User: Which surface does this antibody Fv cover on its target, a DUF2922 domain-containing protein from Bacillus sp. FJAT-45350?

Target: MSKVLQLVFNTMGGSKRTFNIVNPAEPVDPVAVKAAMDTIVAEDIFNEGIVSIDRARLTERNVDVIELPMA

Starting design: VH: EVQLVESGGGLVQPGGSLRLSCAASGFTVSSYSMTWVRQAPGKGLEWIGYIAAGDGDTYYASWAKSRSTISRDTSKNTVYLQMGSLRAEDMAVYYCARGSRVDPYLIFAWGQGTTVTVSS VL: AIRMTQSPSSFSASTGDRVTITCQASESVGFFFSWYQQKPGKAPKLLIYYSFILRSGVPSRFSGSGSGTDFTLTISSLQPEDFATYYCAQSSYKSGTEPVFGGGTKVEIK

A model of the two together, with the target as the first chain:
């Protein structure tokens, strides 16, 4: 049961590039995240072809185990 | 090509002062946060302070605040560090560094450093 | 102020070894965390920023992980040019906290 902060970018080839941050510190500060994403675009553009920010989202995956009545 | 060249190091006496220069090429110093970091012989890296992109506000480590001044001259594309009241513990290699436009604590480019020796 | 504790402080390794270096922050820094490499007589250089992003030009044998307080740098197969001192650092943009470097981990030839 963990949260993942996804940083999603547009690339030169038209596909998306996503960086996943597992168990991010909360609350997630949108100003700090935007600054980090701006830095990634500005500094790493030639390594991965990243050209712009697409979105950021916080996702959570919950698993509830259903205990089966086994014989 | 991004380059940072520090100068102005050398031998100083205790109680004296230093004035270091960092000449930049390949970018405009006012477009980035410009940072000074030092390293005493055999020791780790120690942040001194930075001058912010754009407005040029300055920020210093608490140990450095009372005796340090960081400035820049955009016409010469150069950043300066002045530090007074020098002690033996100030003996170090002093690096000029370029931060990002928004994160001054993230250093993407470093100069080769200039050495300050404090005599005893 | 935040303290950054690196371990180990030094160790010996051979070419081809898998190397893991750890760093612990006294308070959460989220993912605002970086790794620098420094060779003797040279300036440091940034390897990894925001915990896991390789800087352009850094070999893929380097990787970073962690968030919050516990961070690792891994070199999957140590090369001759990787014998150096590695420093972790806070890279947080916000707040009145002063940036801090870890004490360093020296990787030496066995």
């Amino acid at each position: 049961m963990s949260k993942v902060l996804q940083l999603v970018f547009n690339t030169m080839g038209g596909s998306k590039r996503t960086f996943n941050i597992v168990n991010p510190a909360e609350p997630v500060d949108p100003v700090a995240v935007k600054a980090a994403m701006d830095t990634i675009v500005a500094e790493d553009i030639f390594n991965e072809g990243i050209v712009s920010i697409d979105r950021a989202r916080l996702t959570e995956r919950n698993v509830d185990v259903i205990e089966l009545p086994m014989a | 090509e991004v380059q940072l060249v520090e100068s102005g190091g050398g031998l100083v006496q205790p109680g004296g002062s230093l004035r270091l220069s960092c000449a930049a090429s390949g970018f405009t110093v006012s477009s980035y946060s410009m940072t000074w970091v030092r390293q005493a012989p055999g020791k780790g890296l120690e942040w001194i302070g930075y001058i912010a992109a754009g407005d040029g506000d300055t920020y210093y480590a608490s140990w450095a605040k009372s005796r340090s001044t960081i400035s820049r001259d955009t016409s010469k594309n150069t950043v300066y560090l002045q530090m007074g009241s020098l002690r033996a513990e100030d003996m170090a290699v002093y690096y000029c560094a370029r931060g990002s436009r928004v994160d001054p604590y993230l250093i993407f480019a470093w100069g080769q450093g200039t050495t300050v020796t404090v005599s005893s | 102020a935040i303290r950054m504790t690196q371990s180990p402080s030094s160790f010996s390794a051979s070419t081809g070894d898998r190397v893991t270096i750890t760093c612990q922050a006294s308070e959460s820094v989220g993912f605002f965390f970086s790794w620098y490499q420094q060779k003797p007589g040279k300036a440091p250089k940034l390897l990894i920023y925001y915990s896991f992003i390789l800087r352009s030009g850094v070999p893929s044998r380097f990787s970073g992980s962690g968030s919050g307080t516990d961070f690792t740098l891994t070199i999957s197969s140590l090369q001759p040019e990787d014998f150096a001192t590695y420093y972790c650092a806070q890279s947080s943009y916000k707040s009145g906290t002063e940036p801090v470097f870890g004490g360093g981990t020296k990787v030496e030839i066995k």

Expert: It covers a largely nonpolar helix face from Ala32 to Ile40, along with Phe19 and Ile21 on a strand and Glu43 in a loop. Binder residues carry H: or L: for the heavy or light chain, target residues have no prefix, and numbering is sequential along each chain. All structures and outcomes here are computed, and none is confirmed by experiment.

User: What does asparagine in place of L:Tyr50 do?

Expert: It is computed to be unfavorable relative to the parent, meaning the best design so far. This CDR-L2 tyrosine lies against Ala36, Thr39 and Ile40, which a small polar side chain probably covers poorly. The variant has no reliable pose to confirm that.

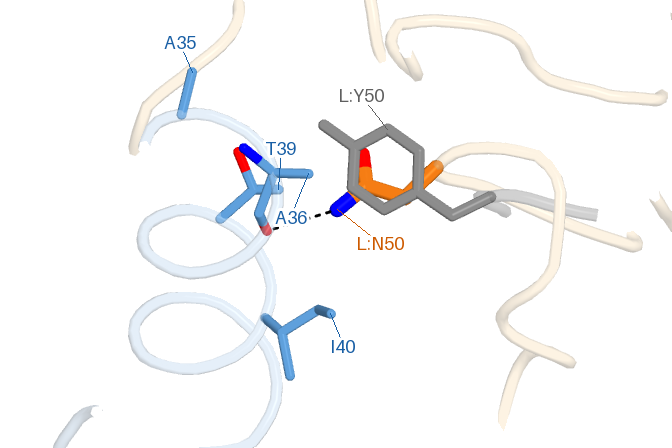
Asparagine (orange) in place of L:Tyr50 (gray), with target residues Ala36, Thr39 and Ile40 in blue. In every panel, a dashed line is a polar contact in that particular model; the text goes by what most predictions agree on, which may be fewer bonds.

User: What about tyrosine in place of H:Phe108, valine in place of L:Tyr49 and leucine in place of L:Ser56?

Expert: Together they are expected to reduce affinity. In the parent, H:Phe108 rests on Glu43, L:Tyr49 grazes Ile40 and Glu43, and L:Ser56 brushes Asn47. The variant's placement is uncertain, and no single edit can be blamed.

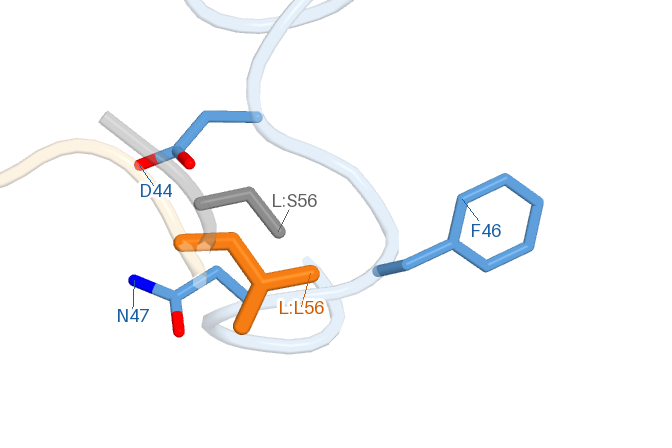
Leucine in place of L:Ser56, overlaid on the parent's pose near Asp44, Phe46 and Asn47.

User: And methionine in place of L:Phe31?

Expert: This step is computed to be unfavorable. The CDR-L1 ring bridges strand and helix at Ile21 and Ala36. Flexible methionine may fill that space less well, though its contacts are unresolved.

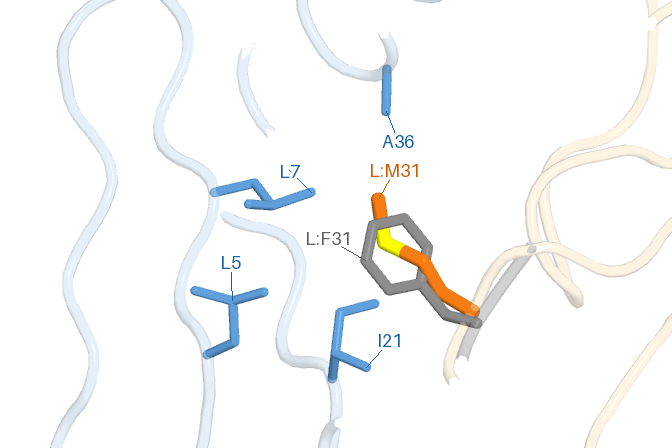
Methionine in place of L:Phe31, near Leu5, Leu7, Ile21 and Ala36.

User: In CDR-H3, how about valine in place of H:Arg98, phenylalanine in place of H:Val102 and serine in place of H:Asp103?

Expert: Reduced affinity is expected. Beforehand, H:Val102 meets Ala35, H:Asp103 skims Thr39, and H:Arg98 has no stable partner. Without a dependable new pose, the cause stays open.

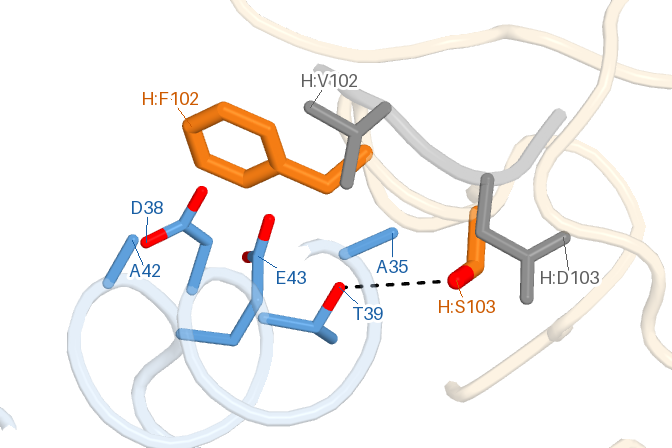
Phenylalanine in place of H:Val102 and serine in place of H:Asp103, near Ala35, Asp38 and Thr39.

User: What follows from proline in place of H:Arg98, tyrosine in place of H:Phe108, threonine in place of L:Phe32 and tyrosine in place of L:Arg55?

Expert: The set is computed to be strongly unfavorable, and its pose is unclear. It removes the L:Phe32 ring from Ala32 and Ala36, and proline might distort CDR-H3, but neither effect is isolated.

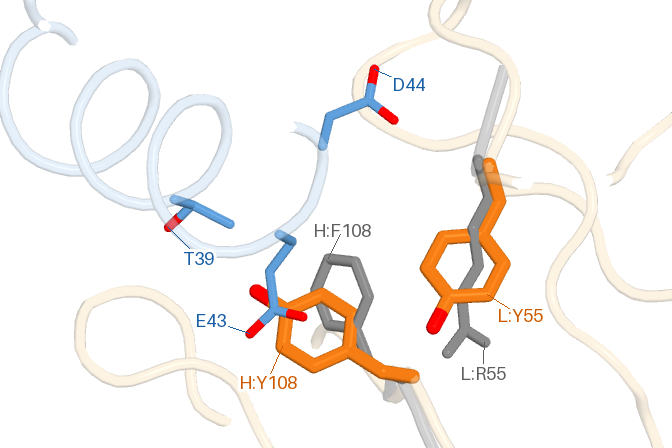
Tyrosines in place of H:Phe108 and L:Arg55, overlaid on the parent's pose near Thr39, Glu43 and Asp44.

User: And glutamate in place of L:Tyr49?

Expert: That is expected to reduce affinity sharply. This framework tyrosine only grazes Ile40 and Glu43, but an acid plausibly suits neither a hydrophobic neighbor nor an acidic one. No trustworthy pose emerges.

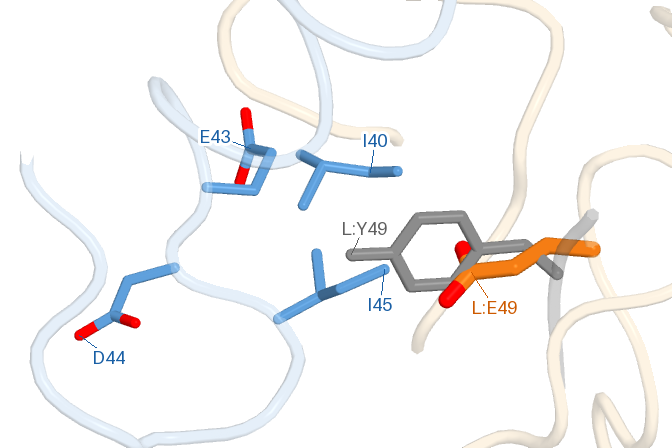
Glutamate in place of L:Tyr49, near Ile40, Glu43 and Asp44.

User: What about threonine in place of H:Gly99, aspartate in place of L:Gly30 and glutamine in place of L:Phe52?

Expert: The combination is computed to be favorable and becomes the parent. Where phenylalanine covers Phe19 and Ile21, L:Gln52 meets Ile21 and Val22 and hydrogen-bonds to the Val22 backbone. H:Thr99 just reaches Glu43, L:Asp30 still only brushes Ala25, and L:Ile53 leaves Ile40. Satisfying the strand's backbone may help, though the edits share the credit.

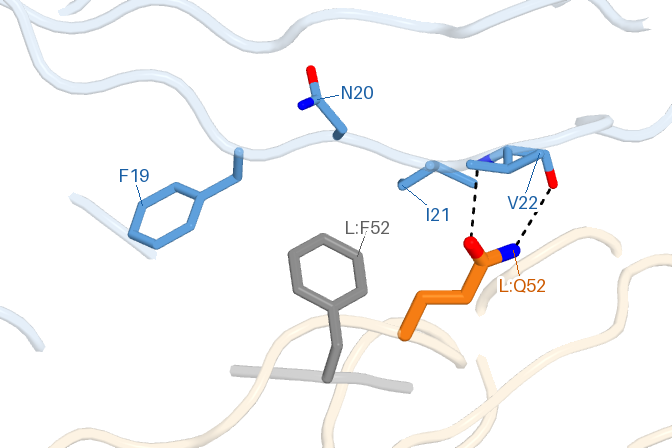
Glutamine in place of L:Phe52, beside Phe19, Ile21 and Val22.

User: How about isoleucine in place of H:Arg98, histidine in place of L:Asp30, phenylalanine in place of L:Tyr50 and tyrosine in place of L:Ser56?

Expert: These are expected to enhance affinity, and all carry forward. The parent's salt bridge from H:Arg98 to Glu43 disappears, and L:Phe50 keeps the helix contacts without tyrosine's hydrogen bond to Thr39. L:His30 skims more of the loop around Pro27, while L:Tyr56 meets Glu48 instead of Asn47. Added packing may outweigh the lost bonds: H:Arg101 gains Ala42, H:Phe108 gains Phe46, and L:Ser67 gains Ala25.

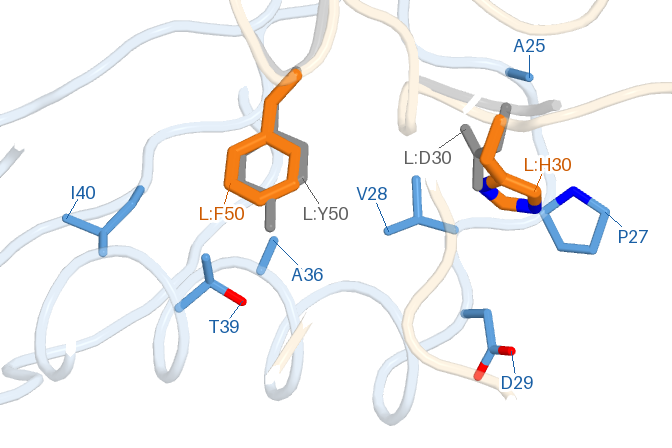
Phenylalanine in place of L:Tyr50 and histidine in place of L:Asp30, with Ala25, Pro27, Ala36, Thr39 and Ile40.

User: And isoleucine in place of L:Tyr93?

Expert: It is computed to be unfavorable. The CDR-L3 tyrosine spans Ala32 and Ala35, whereas isoleucine keeps only Ala35, suggesting that the ring's reach matters.

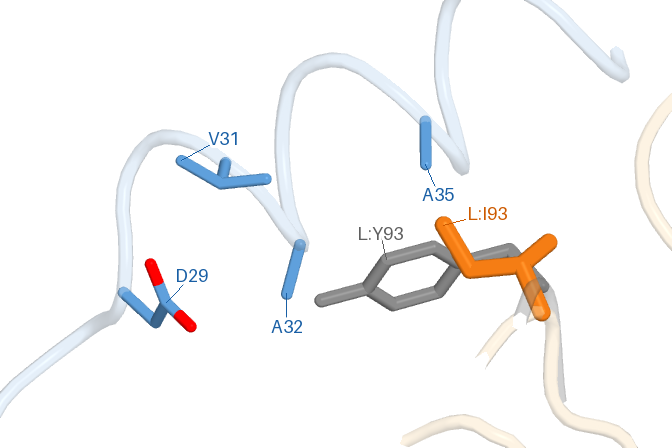
Isoleucine in place of L:Tyr93, near Val31, Ala32 and Ala35.

User: What does aspartate in place of L:Tyr49 do?

Expert: Affinity is expected to fall. In this parent the tyrosine leans on Ile40, while aspartate makes no lasting contact. As with glutamate, charge seems a poor substitute for nonpolar cover.

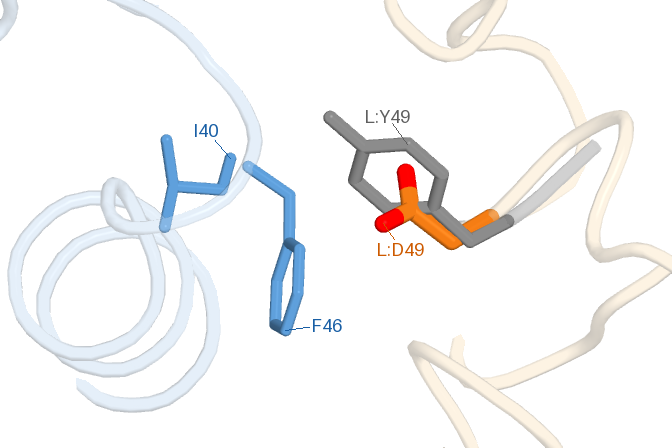
Aspartate in place of L:Tyr49, near Ile40 and Phe46.

User: What about arginine in place of H:Ile98, tyrosine in place of L:Phe50 and phenylalanine in place of L:Gln52?

Expert: Restoring these starting residues is computed to be strongly unfavorable. The Thr39 hydrogen bond returns, but the Val22 backbone bond goes and arginine forms no salt bridge. The pose shifts, adding light-chain contacts while CDR-H3 loses packing at Thr39, Ala42 and Phe46, apparently a poor trade.

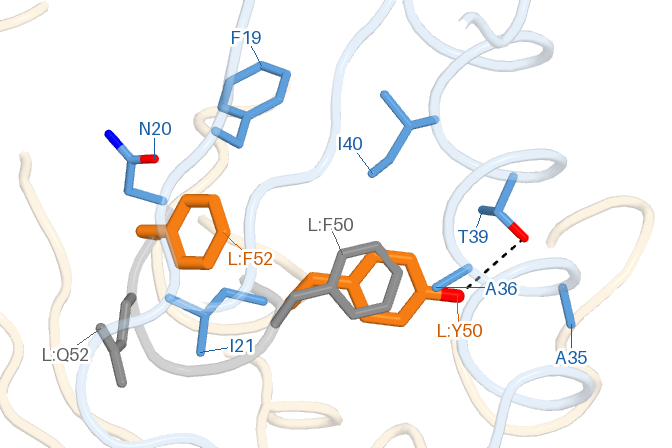
Tyrosine in place of L:Phe50 and phenylalanine in place of L:Gln52, with Phe19, Ile21, Thr39 and Ile40.

User: And lysine in place of H:Tyr32, leucines in place of L:Phe31 and L:Phe50, and lysine in place of L:Arg55?

Expert: This step is expected to reduce affinity. H:Lys32 turns a CDR-H1 contact with Glu43 into a salt bridge, and L:Lys55 brushes Phe46. However, L:Leu31 keeps Ile21 while losing Leu5, Val33 and Ala36, and L:Leu50 loses Thr39. Thinner packing may be responsible, although other contacts also rearrange.

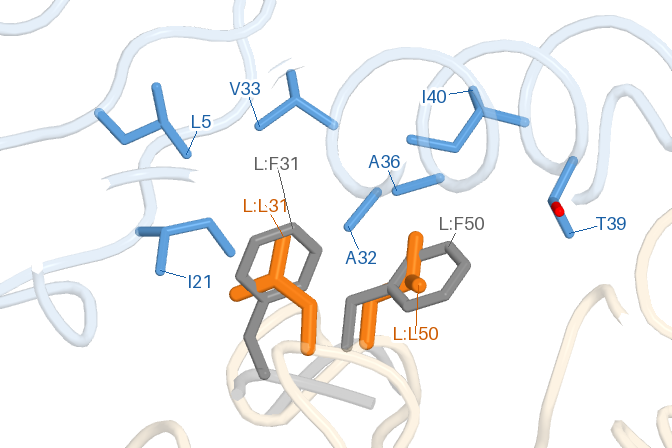
Leucines in place of L:Phe31 and L:Phe50, with Leu5, Ile21, Val33, Ala36 and Thr39.

User: How does lysine in place of L:Tyr56 fare?

Expert: It is computed to be about neutral, so the parent stays. Lysine gives up Glu48 and merely grazes Asn47, while H:Asp103 gains Thr39. The Glu48 contact looks dispensable.

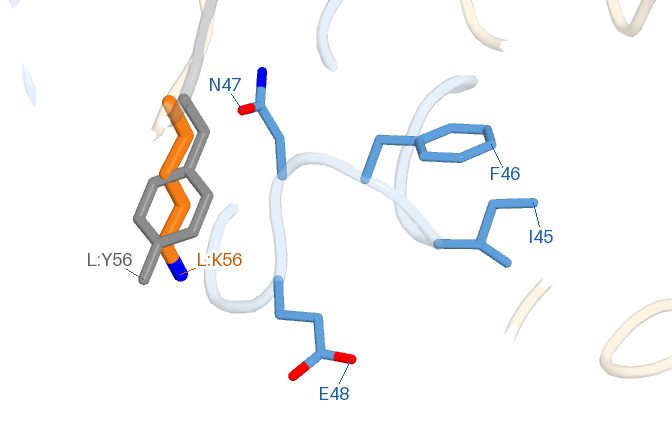
Lysine in place of L:Tyr56, near Phe46, Asn47 and Glu48.

User: What about leucine in place of H:Arg101, glutamine in place of L:Phe50 and lysine in place of L:Tyr93?

Expert: A large reduction in affinity is expected. Leucine loses arginine's hydrogen bonds with Ala42 and Glu43, and lysine abandons Ala32 and Ala35. L:Gln50 hydrogen-bonds to Thr39 and the Ala36 backbone, which seemingly fails to compensate.

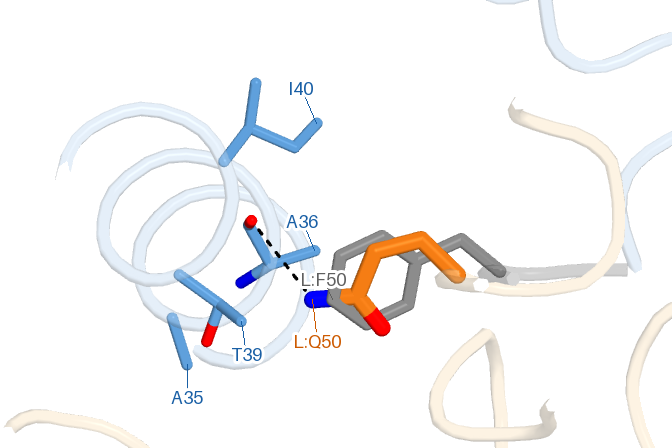
Glutamine in place of L:Phe50, beside Ala36, Thr39 and Ile40.

User: And arginine in place of H:Tyr32?

Expert: Predicted affinity is essentially unchanged, and the tyrosine stays. A salt bridge replaces packing against Glu43, but H:Arg101 loses its packing against Ala42, so the effects may cancel.

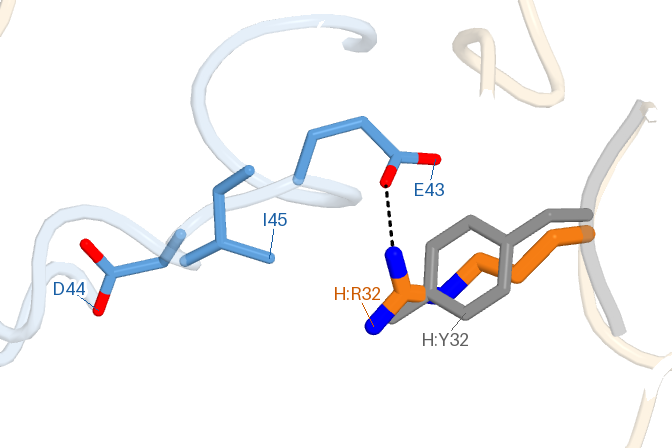
Arginine in place of H:Tyr32, near Glu43, Asp44 and Ile45.

User: What does tryptophan in place of H:Phe108 do?

Expert: It is expected to enhance affinity and is kept. Tryptophan retains the contacts with Glu43 and Phe46 and adds a hydrogen bond to Glu43, probably through its indole NH. CDR-H3 also engages more broadly: H:Ile98 reaches Phe46, the H:Ser100 backbone bonds to Glu43, and H:Asp103 meets Thr39.

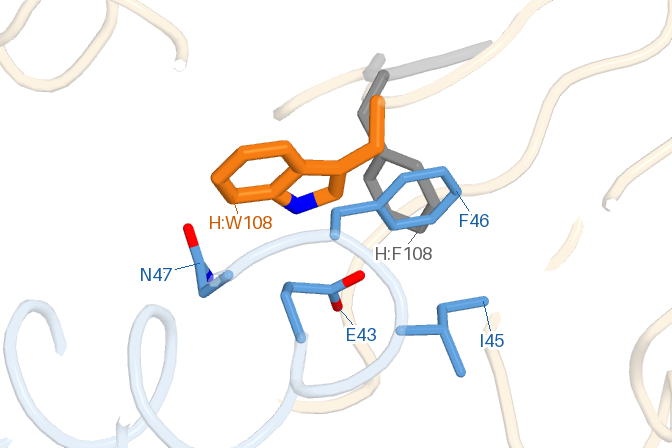
Tryptophan in place of H:Phe108, beside Glu43 and Phe46.

User: Which design is best overall?

Expert: The one just formed, computed to be far more favorable than the start. It carries H:Ile98, H:Thr99, H:Trp108, L:His30, L:Phe50, L:Gln52 and L:Tyr56, and its interface is predicted with confidence.

Final design: VH: EVQLVESGGGLVQPGGSLRLSCAASGFTVSSYSMTWVRQAPGKGLEWIGYIAAGDGDTYYASWAKSRSTISRDTSKNTVYLQMGSLRAEDMAVYYCAITSRVDPYLIWAWGQGTTVTVSS VL: AIRMTQSPSSFSASTGDRVTITCQASESVHFFFSWYQQKPGKAPKLLIYFSQILRYGVPSRFSGSGSGTDFTLTISSLQPEDFATYYCAQSSYKSGTEPVFGGGTKVEIK

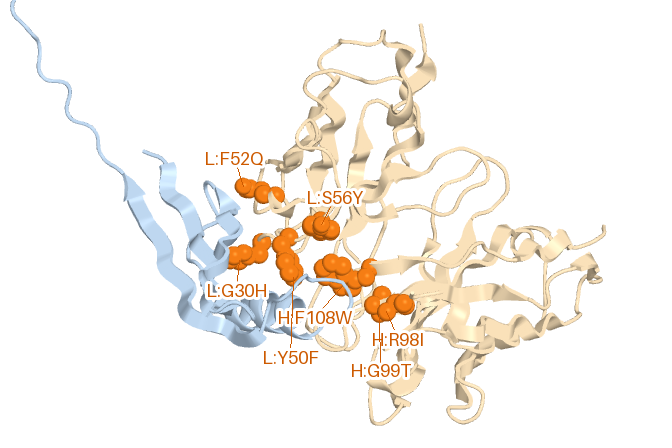
The whole complex, with the target pale blue, the binder pale orange and side chains that differ from the start as orange spheres.

User: What does this target want from a binder?

Expert: The predictions favor aromatic cover over the helix and its neighboring strands, from L:Phe31, L:Tyr49, L:Phe50 and L:Tyr93, with L:Phe32 alongside. At the Val22 backbone they favor a hydrogen-bonding partner such as L:Gln52, though that evidence comes from grouped edits. Around Glu43 and Phe46 they favor a large ring that also donates a hydrogen bond, H:Trp108, with H:Arg101 holding Ala42 nearby.

They disfavor acids at L:Tyr49 and replacing the helix-facing rings with smaller or more flexible side chains. Adding a salt bridge to Glu43 shows no clear predicted benefit, while L:Tyr56 can give way to lysine at little computed cost.